# Mutating a minibinder against the acetyltransferase YjcF

The target is the GNAT family acetyltransferase YjcF from Methanosarcinaceae.

Target sequence: MKLNNMEFSHMDLKQEHSFEIKWIRGNLDLEDPYYVRQEVFMKEQNVPEEEEMDAADAVSWHVVVYENSKPVATGRIFKDCEVWLIGRIAVLKEYRGKQVGKLVVEKLLERAVELQAGEVHVHAQTYAAGFYEKLGFVAYGETFMESDIEHIGMIKKM

Starting binder sequence: QRDRRREEESEEERQRRFEQFMLRLMARYVQRRSEGGREAAFERVYNIAEQIFEEYGVSEEFREEVERFLREVRRNQ

The two are predicted to dock like this:
């Protein structure tokens, strides 16, 4: 057998998931964030293209998370009438439960600090409110429907 | 040389595609507004257009088209 104790020990050193982060300004090629959003919002959640794509993309900072050059998660932040809003936060189904969504939001919040945002808002799908609460967001206002999905506004003071 | 045309998009072609895409999205955004959101939809589109003008170099033709679009949206409210 060709493996000795040193080679076996090296094989036992697990490769941790290595995620790369890229930022894409909204006037650039948005193919990668759109790929993730199409898989999650359009195909999985049945959001029509005309409701998923909007003009805010052009003025957003988009974060994309990659594994082995494959885009697996994304989110955006932009200024909506004097309010800093994060949204379009999506993680491919096979990458859920691996803290990738937390990574996306943490990167968006880091960008918010760089943008000197005093507070950050999200319009969260109600089933995901607990996720944002663990990240320091607090729900406010009434629930509302968008693209036939129930949402609630949430805010984090920076 | 000639293959370059197919592999590289000129800066003007990229700019034009971006501008046309944005006009299309702005028009759809106004059309999709909910019953309670007509005035808010105008404000959001106006805010986005201002950010585009300030942050990106856009053609004068695009600026004029967006301003015309915004005037039509306001007139029809």
């Amino acid at each position: 057998m060709k493996l000795n104790n040193m080679e076996f020990s090296h094989m036992d050193l697990k490769q941790e998931h290595s995620f790369e982060i890229k930022w894409i300004r909204g006037n650039l090629d948005l193919e990668d964030p759109y790929y993730v959003r199409q898989e999650v919002f359009m195909k999985e959640q049945n959001v029509p293209e005309e409701e998923e794509m909007d003009a805010a993309d052009a003025v957003s900072w988009h974060v994309v998370v990659y594994e082995n050059s494959k885009p697996v998660a994304t989110g955006r932040i932009f200024k909506d009438c004097e309010v800093w809003l994060i949204g379009r936060i999506a993680v491919l189904k096979e990458y859920r439960g691996k803290q990738v969504g937390k990574l996306v939001v943490e990167k968006l919040l880091e960008r918010a600090v760089e943008l000197q945002a005093g507070e950050v808002h999200v319009h969260a799908q109600t089933y995901a409110a607990g996720f944002y609460e663990k990240l320091g967001f607090v729900a406010y206002g009434e629930t509302f429907m968008e693209s036939d999905i129930e949402h609630i506004g949430m805010i984090k003071k920076m | 040389q000639r293959d370059r045309r197919r592999e590289e998009e000129s800066e003007e072609e990229r700019q034009r595609r971006f501008e046309q895409f944005m006009l299309r999205l702005m028009a759809r955004y106004v059309q999709r507004r909910s019953e309670g959101g007509r005035e808010a939809a105008f404000e959001r589109v106006y805010n986005i257009a201002e950010q585009i003008f300030e942050e990106y170099g856009v053609s004068e033709e695009f600026r004029e088209e967006v301003e015309r679009f915004l005037r039509e949206v306001r007139r029809n409210q």

All structures and binding effects here are computed estimates that await experimental confirmation.

## Design 1: R4->N, E43->R, N47->S

The binder bearing R4->N, E43->R and N47->S is predicted to outperform the starting sequence. On the binder's second helix, S47 does what N47 did, resting against target C81 and hydrogen bonding to its backbone. Position 43 still only grazes target C81, and loop position 4 has no lasting contact, so the contacts leave the gain unexplained. All three mutations carry forward into the parent sequence, the baseline for the next design.

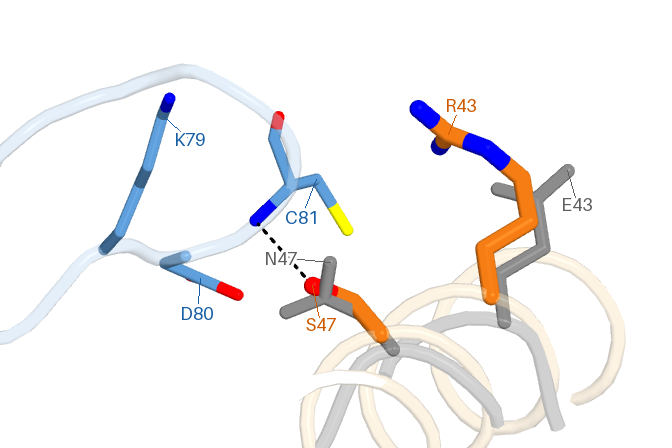
N47->S and E43->R beside target K79, D80 and C81, with old side chains in gray, new ones in orange and target residues in blue. Each close-up shows one of several predicted models, with close polar atoms joined by dashes; the discussion ignores those that don't recur across predictions.

## Design 2: S47->T, I48->V

The predicted outcome of S47->T with I48->V is a large loss of binding. In the parent sequence, I48 lies against target A55, A56 and V59. Valine is a carbon shorter and may cover this nonpolar patch poorly, while threonine adds a branch beside target C81. The variant cannot be placed reliably on the target, so both explanations are tentative.

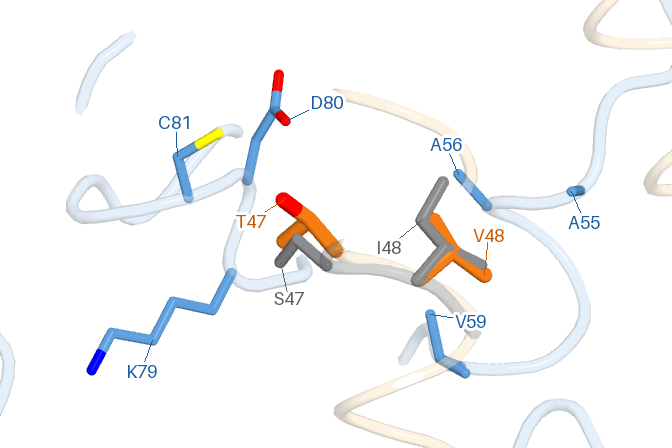
I48->V and S47->T with target A55, A56, V59 and C81.

## Design 3: R33->Y, R43->A

The variant with R33->Y and R43->A is modelled as a weaker binder than the parent sequence. Loop residue R33 forms a salt bridge with target E146, which tyrosine merely brushes. Position 43 stays marginal, and binder F21 loses target M53. Removing positive charges near an acidic surface may contribute.

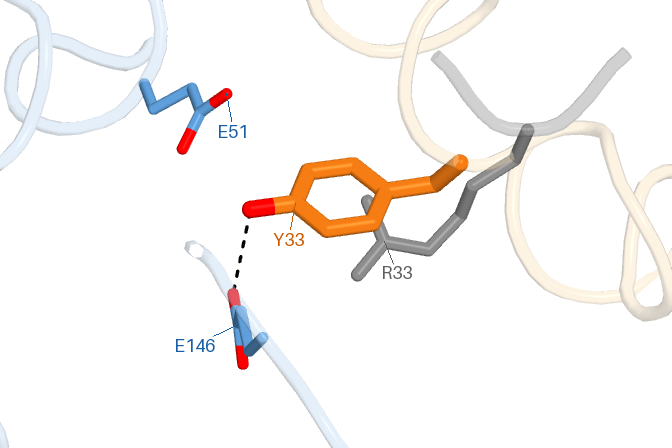
R33->Y near target E51 and E146.

## Design 4: M22->Y, R28->K, R32->V

With M22->Y, R28->K and R32->V, the predicted grip on the target is looser than before. On the first helix, M22 sits against target A55 and A58, and R28 against target E50, while loop residue R32 skims target E50 and E51. None of the replacements holds a steady contact, and binder S47 also loses its hydrogen bond. The cost cannot be assigned to one mutation.

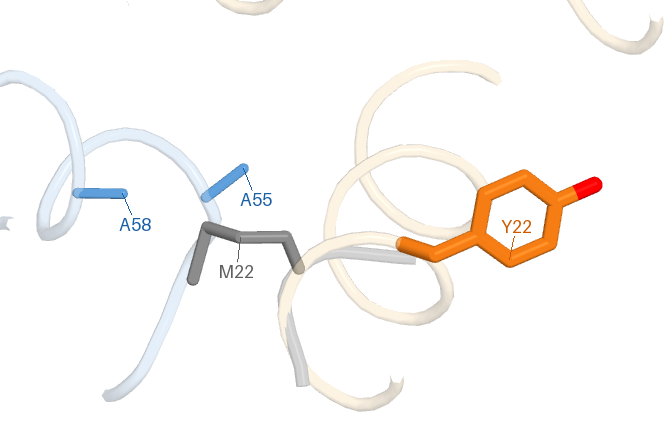
M22->Y with target A55 and A58.

## Design 5: R44->K, I48->R

Under R44->K and I48->R, computed affinity falls sharply. No dependable bound structure emerges. Lysine keeps the charge that R44 uses to pair with target D80, though with less reach. Arginine at 48 brings a long, charged group to the nonpolar patch of target A55, A56 and V59, which seems the likelier problem.

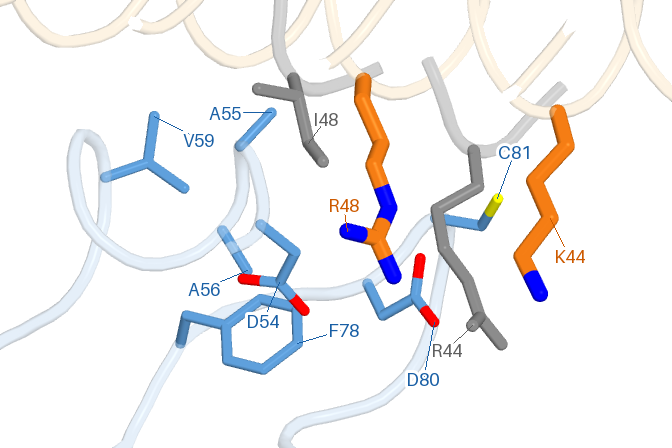
I48->R and R44->K with target A55, A56, V59 and D80.

## Design 6: R33->G, R38->D

For predicted binding, R33->G with R38->D is detrimental. Glycine gives up the salt bridge to target E146, while position 38 on the second helix has no stable partner in either form. As in design 3, binder F21 loses target M53 and the binder becomes more negative, so the broken bridge is only one possible cause.

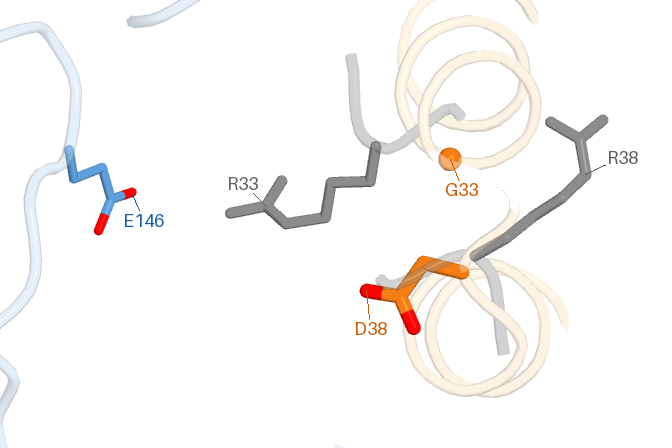
R33->G and R38->D with target E146.

## Design 7: R28->F, Q51->S, E55->K

The binder bearing R28->F, Q51->S and E55->K is predicted to fall far short of the parent sequence. Its placement is uncertain, but the old contacts suggest why. Besides R28 meeting target E50, Q51 touches target V59 and hydrogen bonds to the backbone of target K79, and E55 pairs with target R25. Serine may be too short for that hydrogen bond, and lysine could turn the attraction into repulsion.

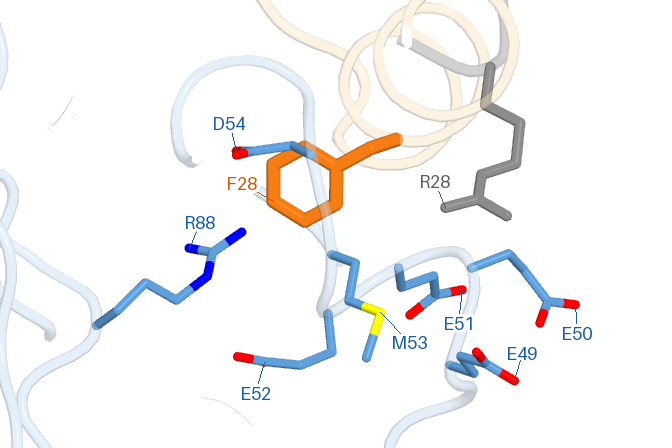
R28->F, overlaid on the parent sequence's pose, near target E49, E50 and M53.

## Design 8: R32->F, R43->Y

The expected result of R32->F with R43->Y is a major loss of engagement. Both arginines make only glancing contacts, R32 with target E50 and E51, and R43 with target C81. Their charge may suit this acidic region better than aromatic rings do, but there is no trustworthy model of the variant complex to check against.

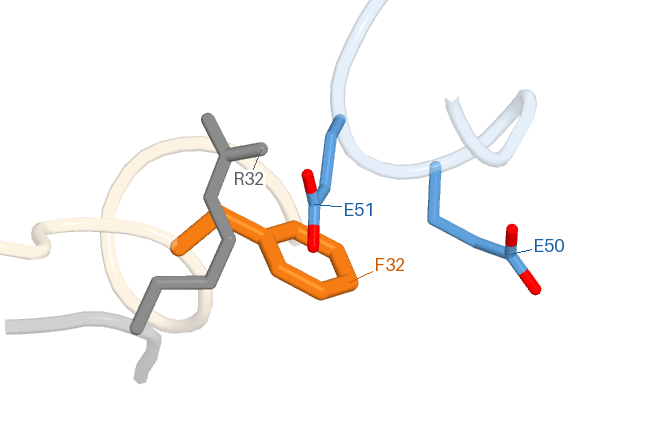
R32->F beside target E50 and E51.

## Design 9: E7->P, Y29->D

The variant with E7->P and Y29->D is predicted to be a far stronger binder. Where Y29 has no steady contact, D29 on the first helix nestles against target D54 and hydrogen bonds to the backbone of target A55. Binder R32 gains a hydrogen bond to the backbone of target M53, and binder Y56 meets target R25, although binder L25 and R44 give up some packing.

Aspartate is a good acceptor for backbone NH groups, which may outweigh having another acid nearby. Proline at 7 makes no lasting contact, but its share is not tested separately. Both mutations join the parent sequence.

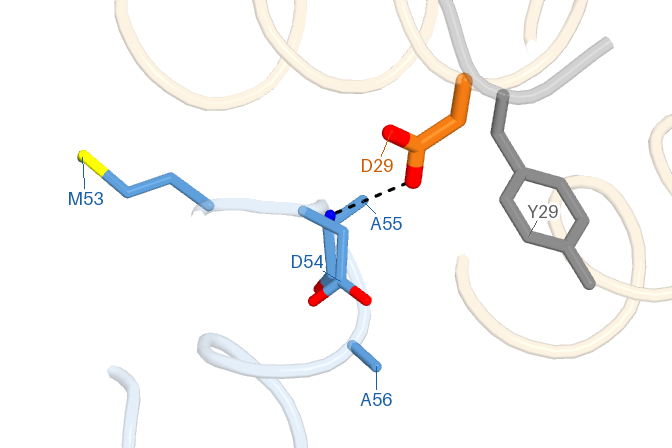
Y29->D with target M53, D54, A55 and A56.

## Design 10: M22->Q, R44->I

With M22->Q and R44->I, the modelled grip loosens. Polar glutamine hardly engages target A55 and A58, and isoleucine trades the salt bridge to target D80 for contact with target C81. Binder D29 also sits close to the like charge of target D54. Any of these could outweigh a new salt bridge between binder R32 and target E146.

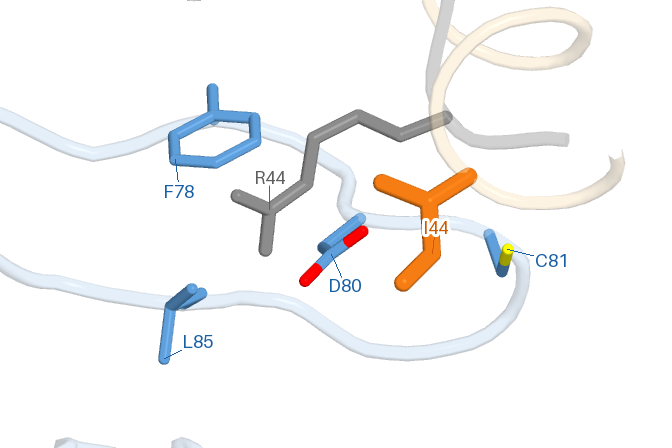
R44->I among target F78, D80, C81 and L85.

## Design 11: R14->S, R28->Y, E55->P

Under R14->S, R28->Y and E55->P, predicted affinity drops steeply. The variant finds no convincing position on the target. R14 only brushes target N27 in the parent sequence, whereas R28 hydrogen bonds to the backbone of target M53. Proline is a natural suspect, since it removes the charge facing target R25 and can distort the second helix.

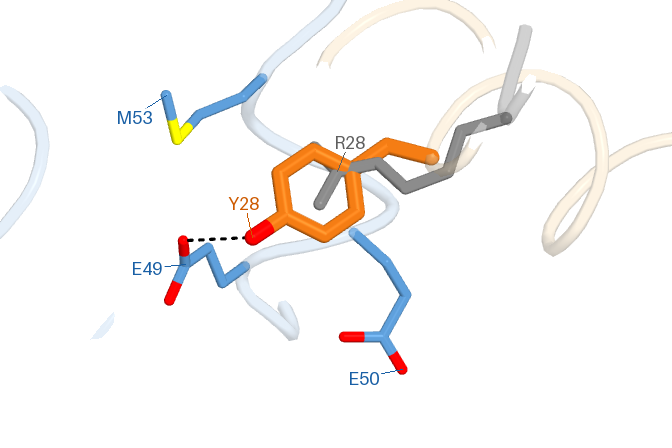
R28->Y near target E49, E50 and M53.

## Design 12: R28->Q, D29->K

For computed binding, R28->Q with D29->K is strongly detrimental. K29 forms a salt bridge with target D54 but lacks aspartate's hydrogen bond to target A55. Binder positions 28 and 32 also lose hydrogen bonds to the target backbone. Pairing opposite charges apparently cannot make up for that network.

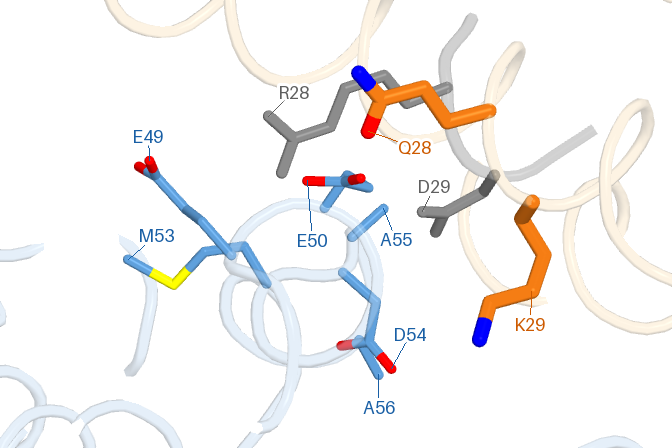
D29->K and R28->Q with target E50, M53, D54 and A55.

## Design 13: R2->N, F21->L, R28->V

The binder bearing R2->N, F21->L and R28->V is predicted to perform much like the parent sequence, which is retained. L21 and V28 both lose hold of target M53, and position 2 remains without a partner. Binder L25 picks up contact with target M53, perhaps compensating.

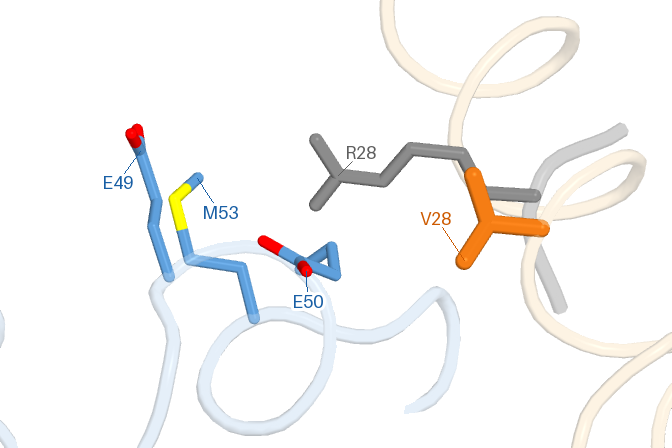
R28->V near target E49, E50 and M53.

## Design 14: F21->I, M22->R

The predicted outcome of F21->I with M22->R is essentially no change, so neither is kept. Binder L25 again takes over target M53 from position 21. R22 loses target A55 but still leans on target A58, possibly through its nonpolar stem. Binder F18 also loses its contacts, and it is unclear why these losses cost so little.

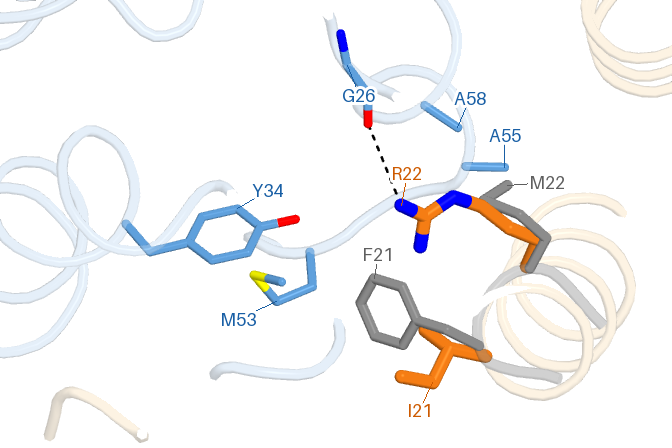
M22->R and F21->I with target Y34, M53, A55 and A58.

## Design 15: M22->F

The M22->F variant is modelled as a stronger binder than the parent sequence. Phenylalanine covers target A55 and A58 as methionine did, and neighbouring binder F21 now reaches target L30 and Y34. The rigid, nonpolar ring may seat this part of the helix better. Tyrosine makes no steady contact here in design 4, perhaps because of its hydroxyl or the accompanying mutations. F22 enters the parent sequence.

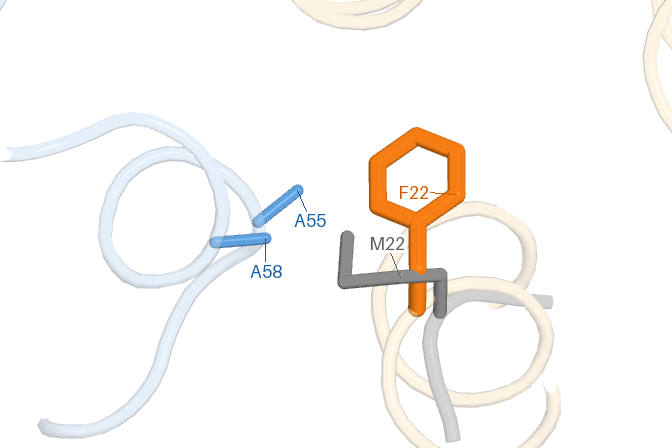
M22->F with target A55 and A58.

## Design 16: R28->A, E35->H

With R28->A and E35->H, the predicted grip is about as tight as before, and the parent sequence stands. Alanine gives up target E50 and M53. In the loop, H35 settles against target F144, which glutamate only grazed, and its backbone hydrogen bonds to target E146. Either the changes offset each other or, as design 13 also suggests, R28 is dispensable.

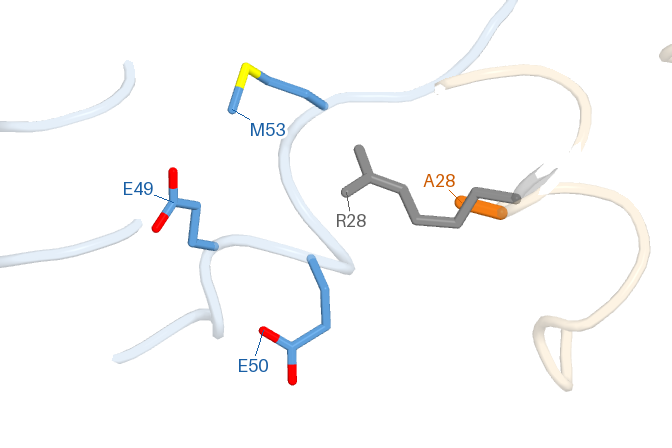
R28->A near target E49, E50 and M53.

## Design 17: R6->Q, F18->E, R44->T

Under R6->Q, F18->E and R44->T, expected affinity moves far downward. Position 18 on the first helix leaves target N27 and A58 for target L28, and T44 offers target D80 a hydrogen bond in place of a salt bridge. Position 6 loses a faint contact with target D29, and binder F21 slips off target L30 and Y34. Poorer packing and a more negative binder may both matter.

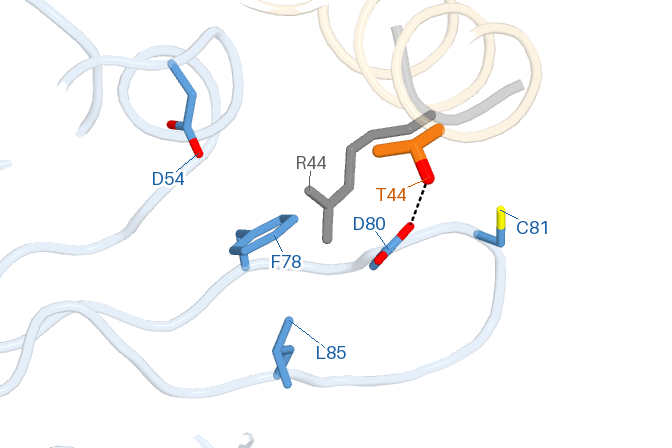
R44->T with target D54, F78, D80 and C81.

## Design 18: R14->Y, S34->L, E65->R

For predicted binding, the combination of R14->Y, S34->L and E65->R is very harmful. R14 hydrogen bonds to the backbone of target N27, and tyrosine still bonds to that residue. Binder positions 34 and 65 have no steady contacts before or after. Losses at binder F21, R28 and Y56 suggest a shifted fit, but the mutated sites do not explain so large an effect.

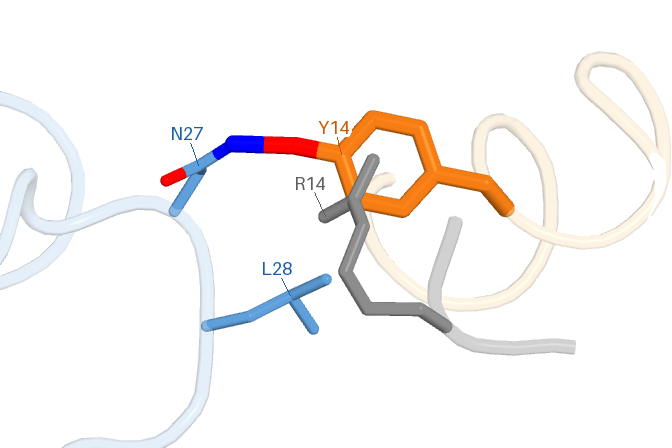
R14->Y beside target N27 and L28.

## The resulting binder

Design 15 is the best overall and is predicted to bind far better than the start. It carries R4->N, E7->P, M22->F, Y29->D, E43->R and N47->S.

Final sequence: QRDNRRPEESEEERQRRFEQFFLRLMARDVQRRSEGGREAAFRRVYSIAEQIFEEYGVSEEFREEVERFLREVRRNQ

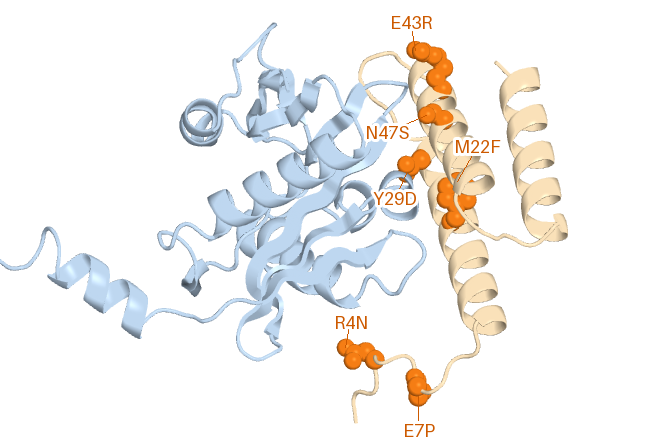
The whole final complex, with the target in pale blue, the binder in pale orange and side chains that differ from the start as orange spheres.

## What this target wants from a binder

The predictions favor a nonpolar core over target A55, A56, A58 and V59, supplied by binder F18, F22, L25, I48 and I52, with F21 extending it to target L30 and Y34. Phenylalanine at 22 is the only mutation whose benefit is isolated.

Around that core, they favor side chains that hydrogen bond to the target backbone: D29 to target A55, R32 to target E50 and M53, Q51 to target K79, R14 to target N27 and Y56 to target A58. Salt bridges flank the core, with positive R44 facing target D80 and negative E55 facing target R25. Binder positions 21 and 28 appear more tolerant, accepting smaller nonpolar residues in some combinations.

The cautions come from combined mutations and are less certain. The predictions argue against shrinking or charging I48, making position 18 acidic, disturbing the flanking salt bridges or removing the loop arginines at 32 and 33. They also argue against choosing by charge alone: at binder position 29, the favored design has an aspartate bonded to the target backbone, even though lysine can pair with target D54.